The target is a phage protein from Enterococcus, or possibly one domain of it.

Target sequence: MTNKLSFQIEKKGFPINIGEVEFFFGTTPEELTRFFDTQAEFEEQVKELKQQLKQIKNIEQPEKEDAIKIIDLTKNLAKAEYDSLLGEGSFEKIYSVYRDVEQLIDLFDPISFEVAEAIEKEALKRKDTLSKKKADLLKNKKKK

Starting minibinder sequence: DDDDDDDDDDDGGGARRIRRRIRRIERRLLKIEILNLALLVSAAEAMGNDDMVEELRAEIARAEALLQ

Predicted complex (target, then binder):
Amino acid sequence: MTNKLSFQIEKKGFPINIGEVEFFFGTTPEELTRFFDTQAEFEEQVKELKQQLKQIKNIEQPEKEDAIKIIDLTKNLAKAEYDSLLGEGSFEKIYSVYRDVEQLIDLFDPISFEVAEAIEKEALKRKDTLSKKKADLLKNKKKK
Amino acid sequence: DDDDDDDDDDDGGGARRIRRRIRRIERRLLKIEILNLALLVSAAEAMGNDDMVEELRAEIARAEALLQ
């Protein structure tokens, strides 16, 4: 290959595996802005769930309809969480393989904490790499 | 302790279990808002947006007060 130019472009971010289901979480500022752009939809989903929950007031003798409502609320809660974190459609991807919404809700907290930490680690790793390159340039500049 | 606990029906397991699930969902809905805000703080910090970090931390404080 005598006249082909090849440049490597680094994909900033980290992989996330929820069991067998794979995602890639991008950490460029453009990609992180997505969270802020979708925040209003997340808040509306939560507001709707709270409203639906308030409608279940007479539970002394639960009917089949009430049990179905609780199941639907639980699924939609998990959907709001996972789609906010990983992007629209993420809950459905996961749920199509793992039909255990209680476990998915229980797993969300540790997943969310790990994602937050991974975002911070990516940012620090970039700063550290730049600092080392800067130090190496200064070291070479100080040759006698 | 007013209207709550003694709905009572100790051995009406279905109704009590449903009420317990309802309370768990209610507290979860408050908690997921805080978790989401904490993620936004991490993102804002990674983007270097200090003004947004301050706003988000104020929202977290308000949401935590509601959880208690």
């Amino acid at each position: 290959m005598t006249n082909k130019l090849s440049f490597q472009i680094e994909k900033k971010g980290f992989p996330i595996n929820i069991g067998e289901v794979e995602f890639f979480f991008g950490t460029t500022p453009e990609e992180l802005t997505r969270f802020f752009d979708t925040q209003a939809e997340f808040e509306e989903q939560v507001k709707e769930l709270k409203q639906q929950l308030k409608q279940i007031k007479n539970i002394e003798q639960p009917e089949k309809e009430d049990a179905i409502k609780i199941i639907d609320l639980t699924k939609n809660l998990a959907k709001a969480e996972y789609d906010s974190l990983l992007g629209e459609g993420s809950f459905e991807k996961i749920y199509s393989v793992y039909r255990d919404v209680e476990q998915l809700i229980d797993l969300f907290d540790p997943i969310s904490f790990e994602v937050a930490e991974a975002i911070e680690k990516e940012a620090l790793k970039r700063k550290d790499t730049l600092s080392k390159k800067k130090a190496d340039l200064l070291k070479n500049k100080k040759k006698k | 302790d007013d209207d709550d606990d003694d709905d009572d029906d100790d051995d009406g397991g279905g109704a009590r279990r449903i009420r317990r699930r309802i309370r768990r969902i209610e507290r979860r809905l408050l908690k997921i808002e805080i978790l989401n805000l904490a993620l936004l703080v991490s993102a804002a910090e990674a983007m270097g947006n200090d003004d947004m970090v301050e706003e988000l931390r104020a929202e977290i404080a308000r949401a935590e007060a509601l959880l208690q």

All structures and binding outcomes here are computed predictions, and none comes from an experiment.

The first mutant, with binder swaps R19V and L39W, ranks about level with the starting design. Both positions lie on the binder's first helix. Position 19 trades target I59 for L53. Binder L39 rests against target F35, L85 and A116, whereas the tryptophan meets P29, L32, F36, A123 and R126, and the binder as a whole sits differently. The indole may be too large for the leucine's site, though either swap could be behind the move. The starting design remains the running best.

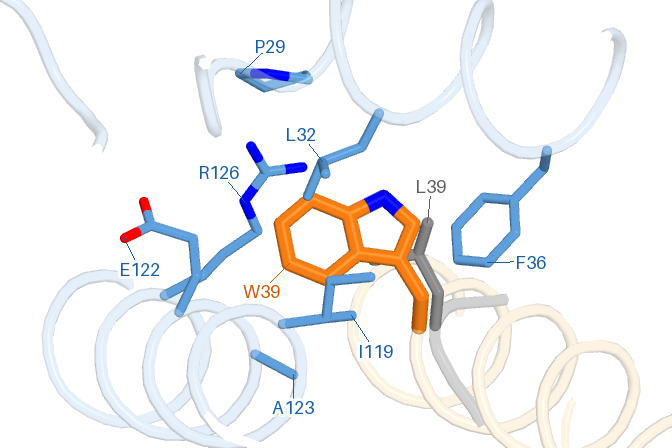
L39W near target P29, L32, F36 and R126, with the old binder laid onto the new pose, the old side chain gray, the new one orange and target residues blue. These views use one predicted model apiece and draw its polar contacts as dashes; the discussion ignores those that don't recur across predictions.

Pairing R19V with R28N also leaves the ranking essentially unchanged. Binder R28, midway along the first helix, lies against target L77 and I105 and forms salt bridges with E81 and D109. In the mutant's altered pose, the asparagine hydrogen-bonds to target D109 and S112, while binder V19 gives up target I59 and only grazes L53. The arginine's salt bridges appear replaceable, but neither swap is kept.

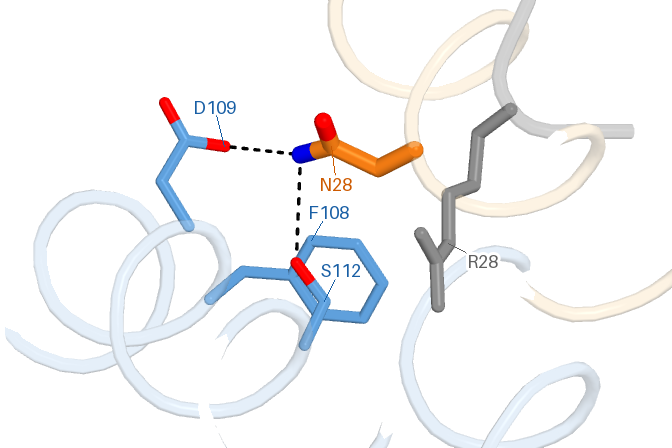
R28N beside target F108, D109 and S112, with the old binder laid onto the new pose.

A mutant carrying R28K, L29G and L39Y ranks worse. The binder shifts, and its lysine keeps the salt bridge to target D109 and bonds to S112 but loses E81. Binder L29 touches target L49, K50 and L77, where glycine merely brushes E43. The tyrosine leaves the hydrophobic site of binder L39 for target R126. Losing both leucines is a plausible cost, and glycine also tends to loosen a helix, but the effects cannot be separated.

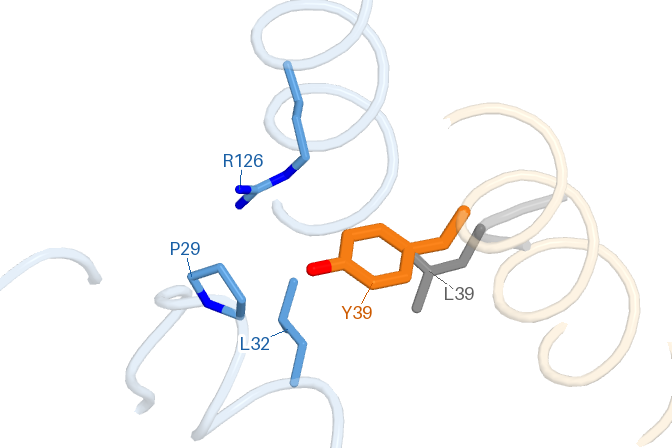
L39Y with target P29, L32 and R126, the old binder superimposed on the new pose.

With R28F, E33I and N36Q, the design ranks far worse. In the running best, binder R28 pairs with target E81 and D109, binder E33 pairs with target K50, and binder N36 hydrogen-bonds to target Q39 and S84. The mutant cannot be placed reliably on the target, so it has no new contacts to interpret. Disturbing so much of the polar center at once may remove what holds the helix in register.

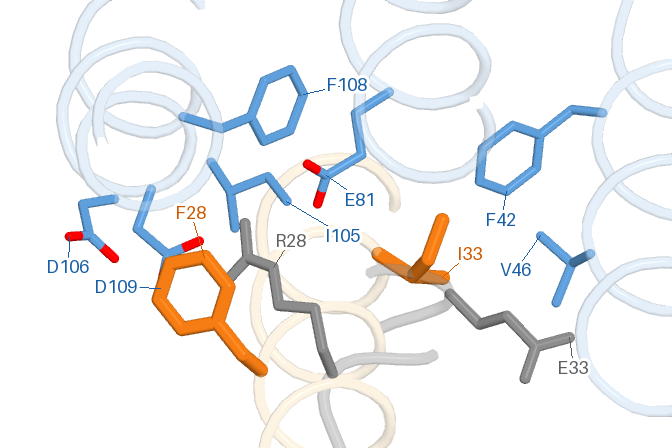
R28F and E33I laid onto the earlier design's pose, near target F42, V46, E81, I105 and D109.

The single swap I18Y ranks better. Near the start of the first helix, the isoleucine touches only target P62. Tyrosine keeps that contact, extends across target I59, D66 and I70, and hydrogen-bonds to the backbone of I56. Binder I25 also picks up target L73. A broad ring with a polar tip seems well suited to this loop and its flanking helices, which offer both nonpolar surface and an accessible backbone. This mutant becomes the running best.

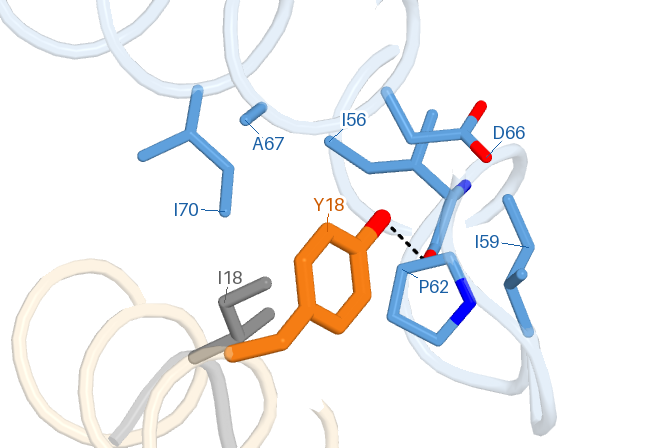
I18Y among target I56, I59, P62, D66 and I70.

Adding A15L, E33D and M47Q gives a mutant that ranks worse. Binder L15 adds target E60 to the alanine's contact with P62. The shorter acid at 33 still pairs with target K50 but no longer reaches V46. At the far end of the helix, glutamine exchanges the methionine's contact with target L32 for F36 and a hydrogen bond to T33. Elsewhere, binder N36 loses its bond to target S84, and binder E45 approaches the like-charged target E120. Any of these drawbacks could outweigh the new contacts.

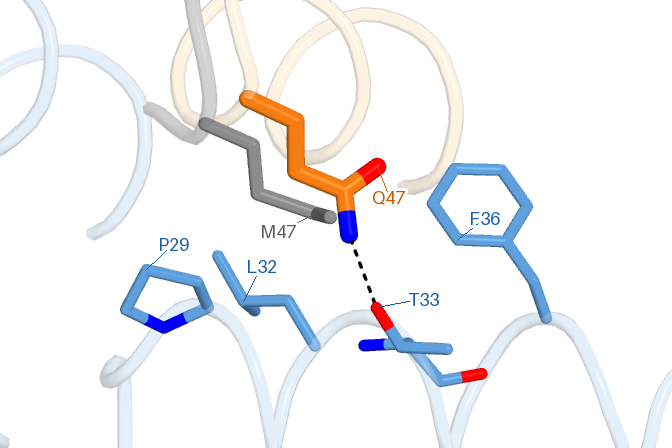
M47Q beside target P29, L32, T33 and F36.

The combination of R21M, E33Y and A46V ranks worse than the running best. Methionine touches target I70 just as the arginine does. Binder A46 only skims the target, and valine fills out against target P29, L32, A123 and R126. The tyrosine, however, finds no stable partner in place of the glutamate's contact with target V46 and salt bridge to K50. That is the most visible loss, although it is not tested alone.

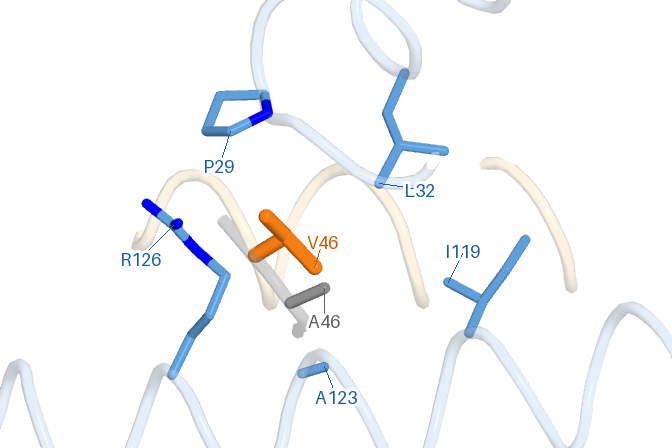
A46V facing target P29, L32, A123 and R126.

Swapping in I22W and I25T makes the design rank worse. Binder I22 nestles among target L53, I56, K57 and I70, with binder I25 alongside against target L53 and L73. Tryptophan touches target L53 and I59 and bonds to the backbone of L53 and I56, while threonine keeps L53 and bonds to T74. These positions lose target I70 and L73, which suggests that new hydrogen bonds are a poor exchange for close aliphatic packing on this largely hydrophobic patch.

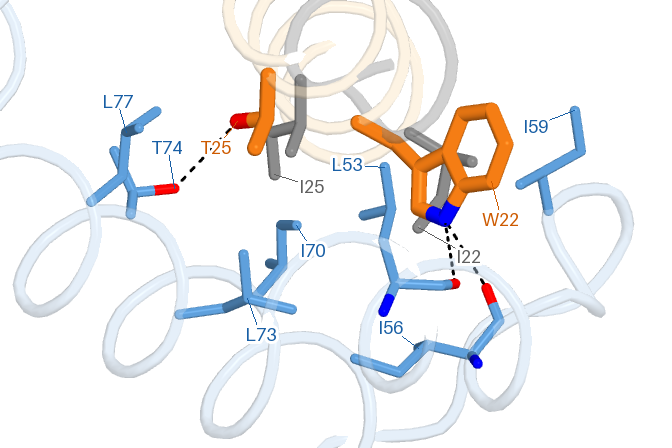
I22W and I25T with target L53, I56, I59, I70, L73 and T74.

On its own, E26M ranks worse. Both side chains touch target L53, but neutral methionine cannot form the glutamate's salt bridge to K57. The change spreads along the helix: despite some gains nearby, binder Y18 loses its backbone hydrogen bond and binder I22 loses target L53 and I56. The charge pair probably helps keep this stretch of the binder seated.

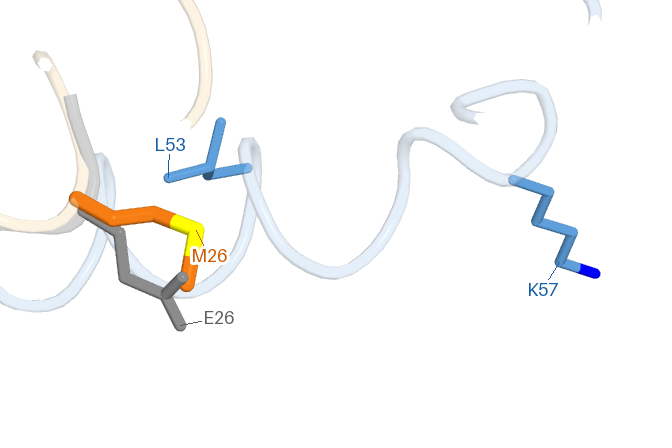
E26M next to target L53 and K57.

The mutant with R21P and A46L ranks far worse. Leucine reaches well beyond the alanine, touching target T27, L32, I119, E122, A123 and R126. Proline keeps only a trace of the arginine's contact with target I70, and nearby binder Y18 loses target D66 and its bond to I56. Proline lacks the backbone hydrogen that a helix needs, so distortion is a likely cause, though crowding by the leucine may contribute.

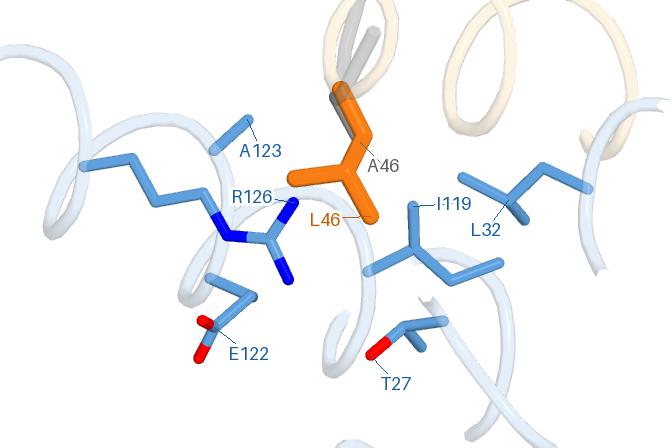
A46L among target T27, L32, I119, E122, A123 and R126.

Together, R21V, I32K and L40I rank far worse. Valine preserves the contact with target I70, while isoleucine at 40 retains target F36 and Q39 but loses F35. Binder I32 sits centrally against target F42, V46, L77 and E81. Lysine there gains F108 and salt bridges to E81 and D109, at the expense of V46 and L77. Binder L29 also loses target L77, and binder N36 its bond to target S84. The added charge pairs apparently fail to compensate for a disturbed hydrophobic center.

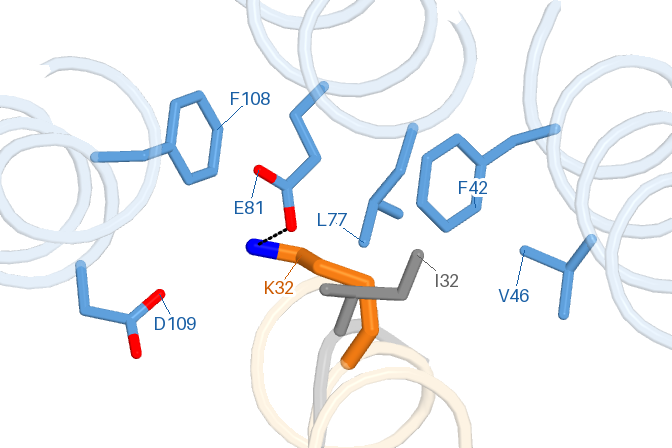
I32K with target F42, V46, L77, E81, F108 and D109.

N36R makes no appreciable difference to the ranking. The binder's asparagine hydrogen-bonds to target Q39 and S84 and touches F42. Arginine stays against F42 and bonds to target T38, Q39 and the backbone of F35 and S84. The cost of ordering and partly burying a long, charged side chain may cancel the benefit of this wider network, and the running best keeps N36.

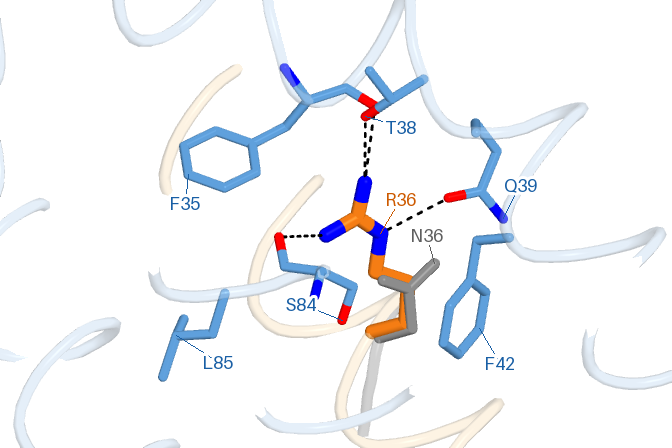
N36R surrounded by target F35, T38, Q39, F42 and S84.

With R28N and M47F, the mutant ranks better. Asparagine keeps target L77 but gives up I105 and the salt bridges to E81 and D109, while binder I32 gains target F108. At the helix end, phenylalanine replaces the methionine's contact with target L32 by spreading over P29, T33 and F36. Binder L39 and S42 both lose target A116. An aromatic ring against proline and phenylalanine is a plausible source of the gain, particularly as R28N with R19V brings none, but neither swap is isolated. Both join I18Y in the running best.

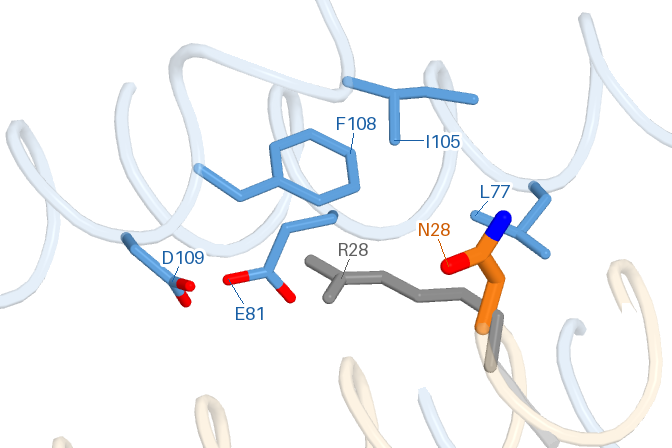
R28N near target L77, E81, I105, F108 and D109.

The pair Y18F and L29I ranks far worse. Phenylalanine lacks the hydroxyl available for bonding to the target I56 backbone, and the binder adopts another pose. The ring leaves target P62, D66 and I70 for L49, L53, L73, T74 and L77, while position 29 moves from target L49, K50 and L77 to F42 and E43. The tyrosine's hydroxyl may help fix the register, although this mutant alone cannot show which swap is responsible.

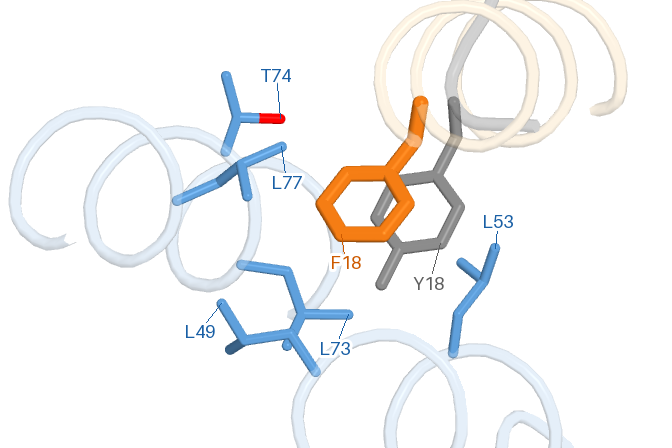
Y18F against target L49, L53, L73, T74 and L77, with the old binder laid onto the new pose.

Combining L29I with L35N and S42A yields a mutant that ranks better. Here isoleucine retains the leucine's contacts with target L49, K50 and L77, which points to Y18F as the likelier problem in the previous mutant. Position 35 turns from target F108 and S112 to hydrogen-bond with E81, an acid that no longer has binder R28 as a partner. Alanine touches target I119 as the serine does, and is both less polar and more favorable in a helix. Binder L39 gains target F25, and binder A46 gains target P29. The credit cannot be divided, and all three swaps are carried forward.

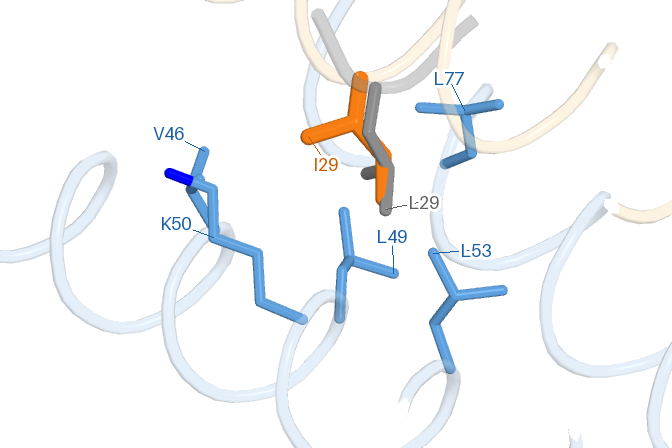
L29I beside target V46, L49, K50, L53 and L77.

A mutant with N28W, L40N and A43F ranks far worse. Tryptophan extends from target L77 to T74, E102 and I105, and phenylalanine adds target F35 and I119 to the alanine's L32 and F36. Asparagine at 40 keeps target F35 and bonds to Q39 but loses F36. Meanwhile binder I25 loses target L73, binder I32 loses target F108, and binder N35 switches from target E81 to D109. The large rings may push the helix out of its fit, and a polar amide probably covers the target's phenylalanines less well than leucine.

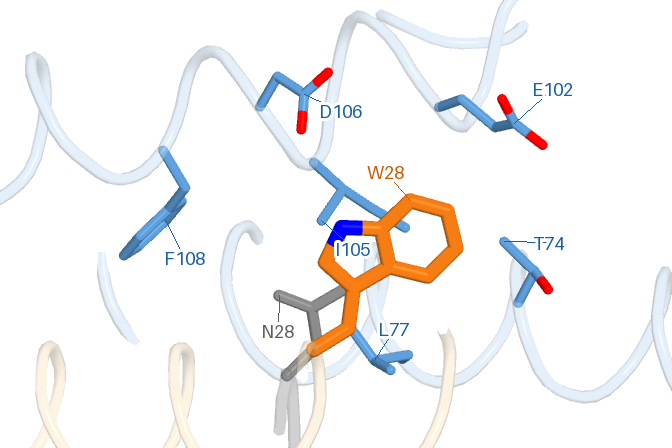
N28W with target T74, L77, E102 and I105.

The best design overall carries I18Y, R28N, L29I, L35N, S42A and M47F. It ranks far better than the starting design, and its interface is predicted with confidence.

Final sequence: DDDDDDDDDDDGGGARRYRRRIRRIERNILKIEINNLALLVAAAEAFGNDDMVEELRAEIARAEALLQ

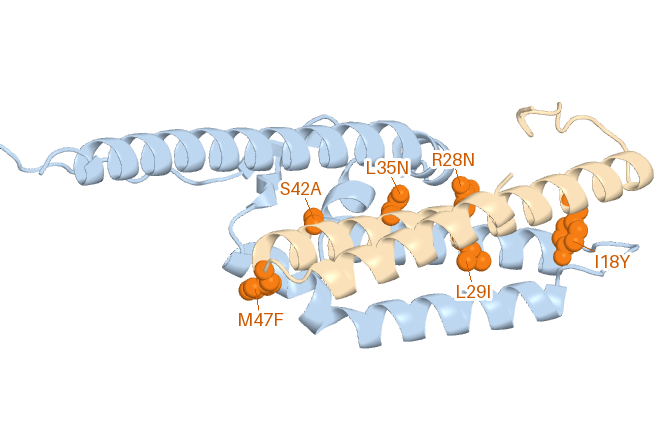
The whole final complex, with the target pale blue, the binder pale orange and the side chains that differ from the start as orange spheres.

The predictions favor one long binder helix with an aromatic residue at each end of its contact face: tyrosine at 18, bonded to the target I56 backbone, and phenylalanine at 47, against target P29, T33 and F36. Between them, medium-sized aliphatic side chains carry the interface. Binder I22, I25, I29 and I32 cover the target surface around L53, L73, L77 and F42, while binder L39 and L40 meet the patch around target F35. The best-ranked design keeps small alanines at 42, 43 and 46.

Among the polar positions, the predictions favor binder glutamates at 26 and 33, paired with target K57 and K50, with the clearest evidence at 26. Asparagines suit 28, 35 and 36, and arginine is tolerated at 36. Since most swaps come in groups, the things to avoid are largely inferences: proline or glycine within the helix, polar or charged residues at 25, 32 and 40, large rings at 22, 28, 33 and 43, and loss of the hydroxyl at 18. Extra contacts do not reliably improve predicted binding, especially when they displace the ones already there.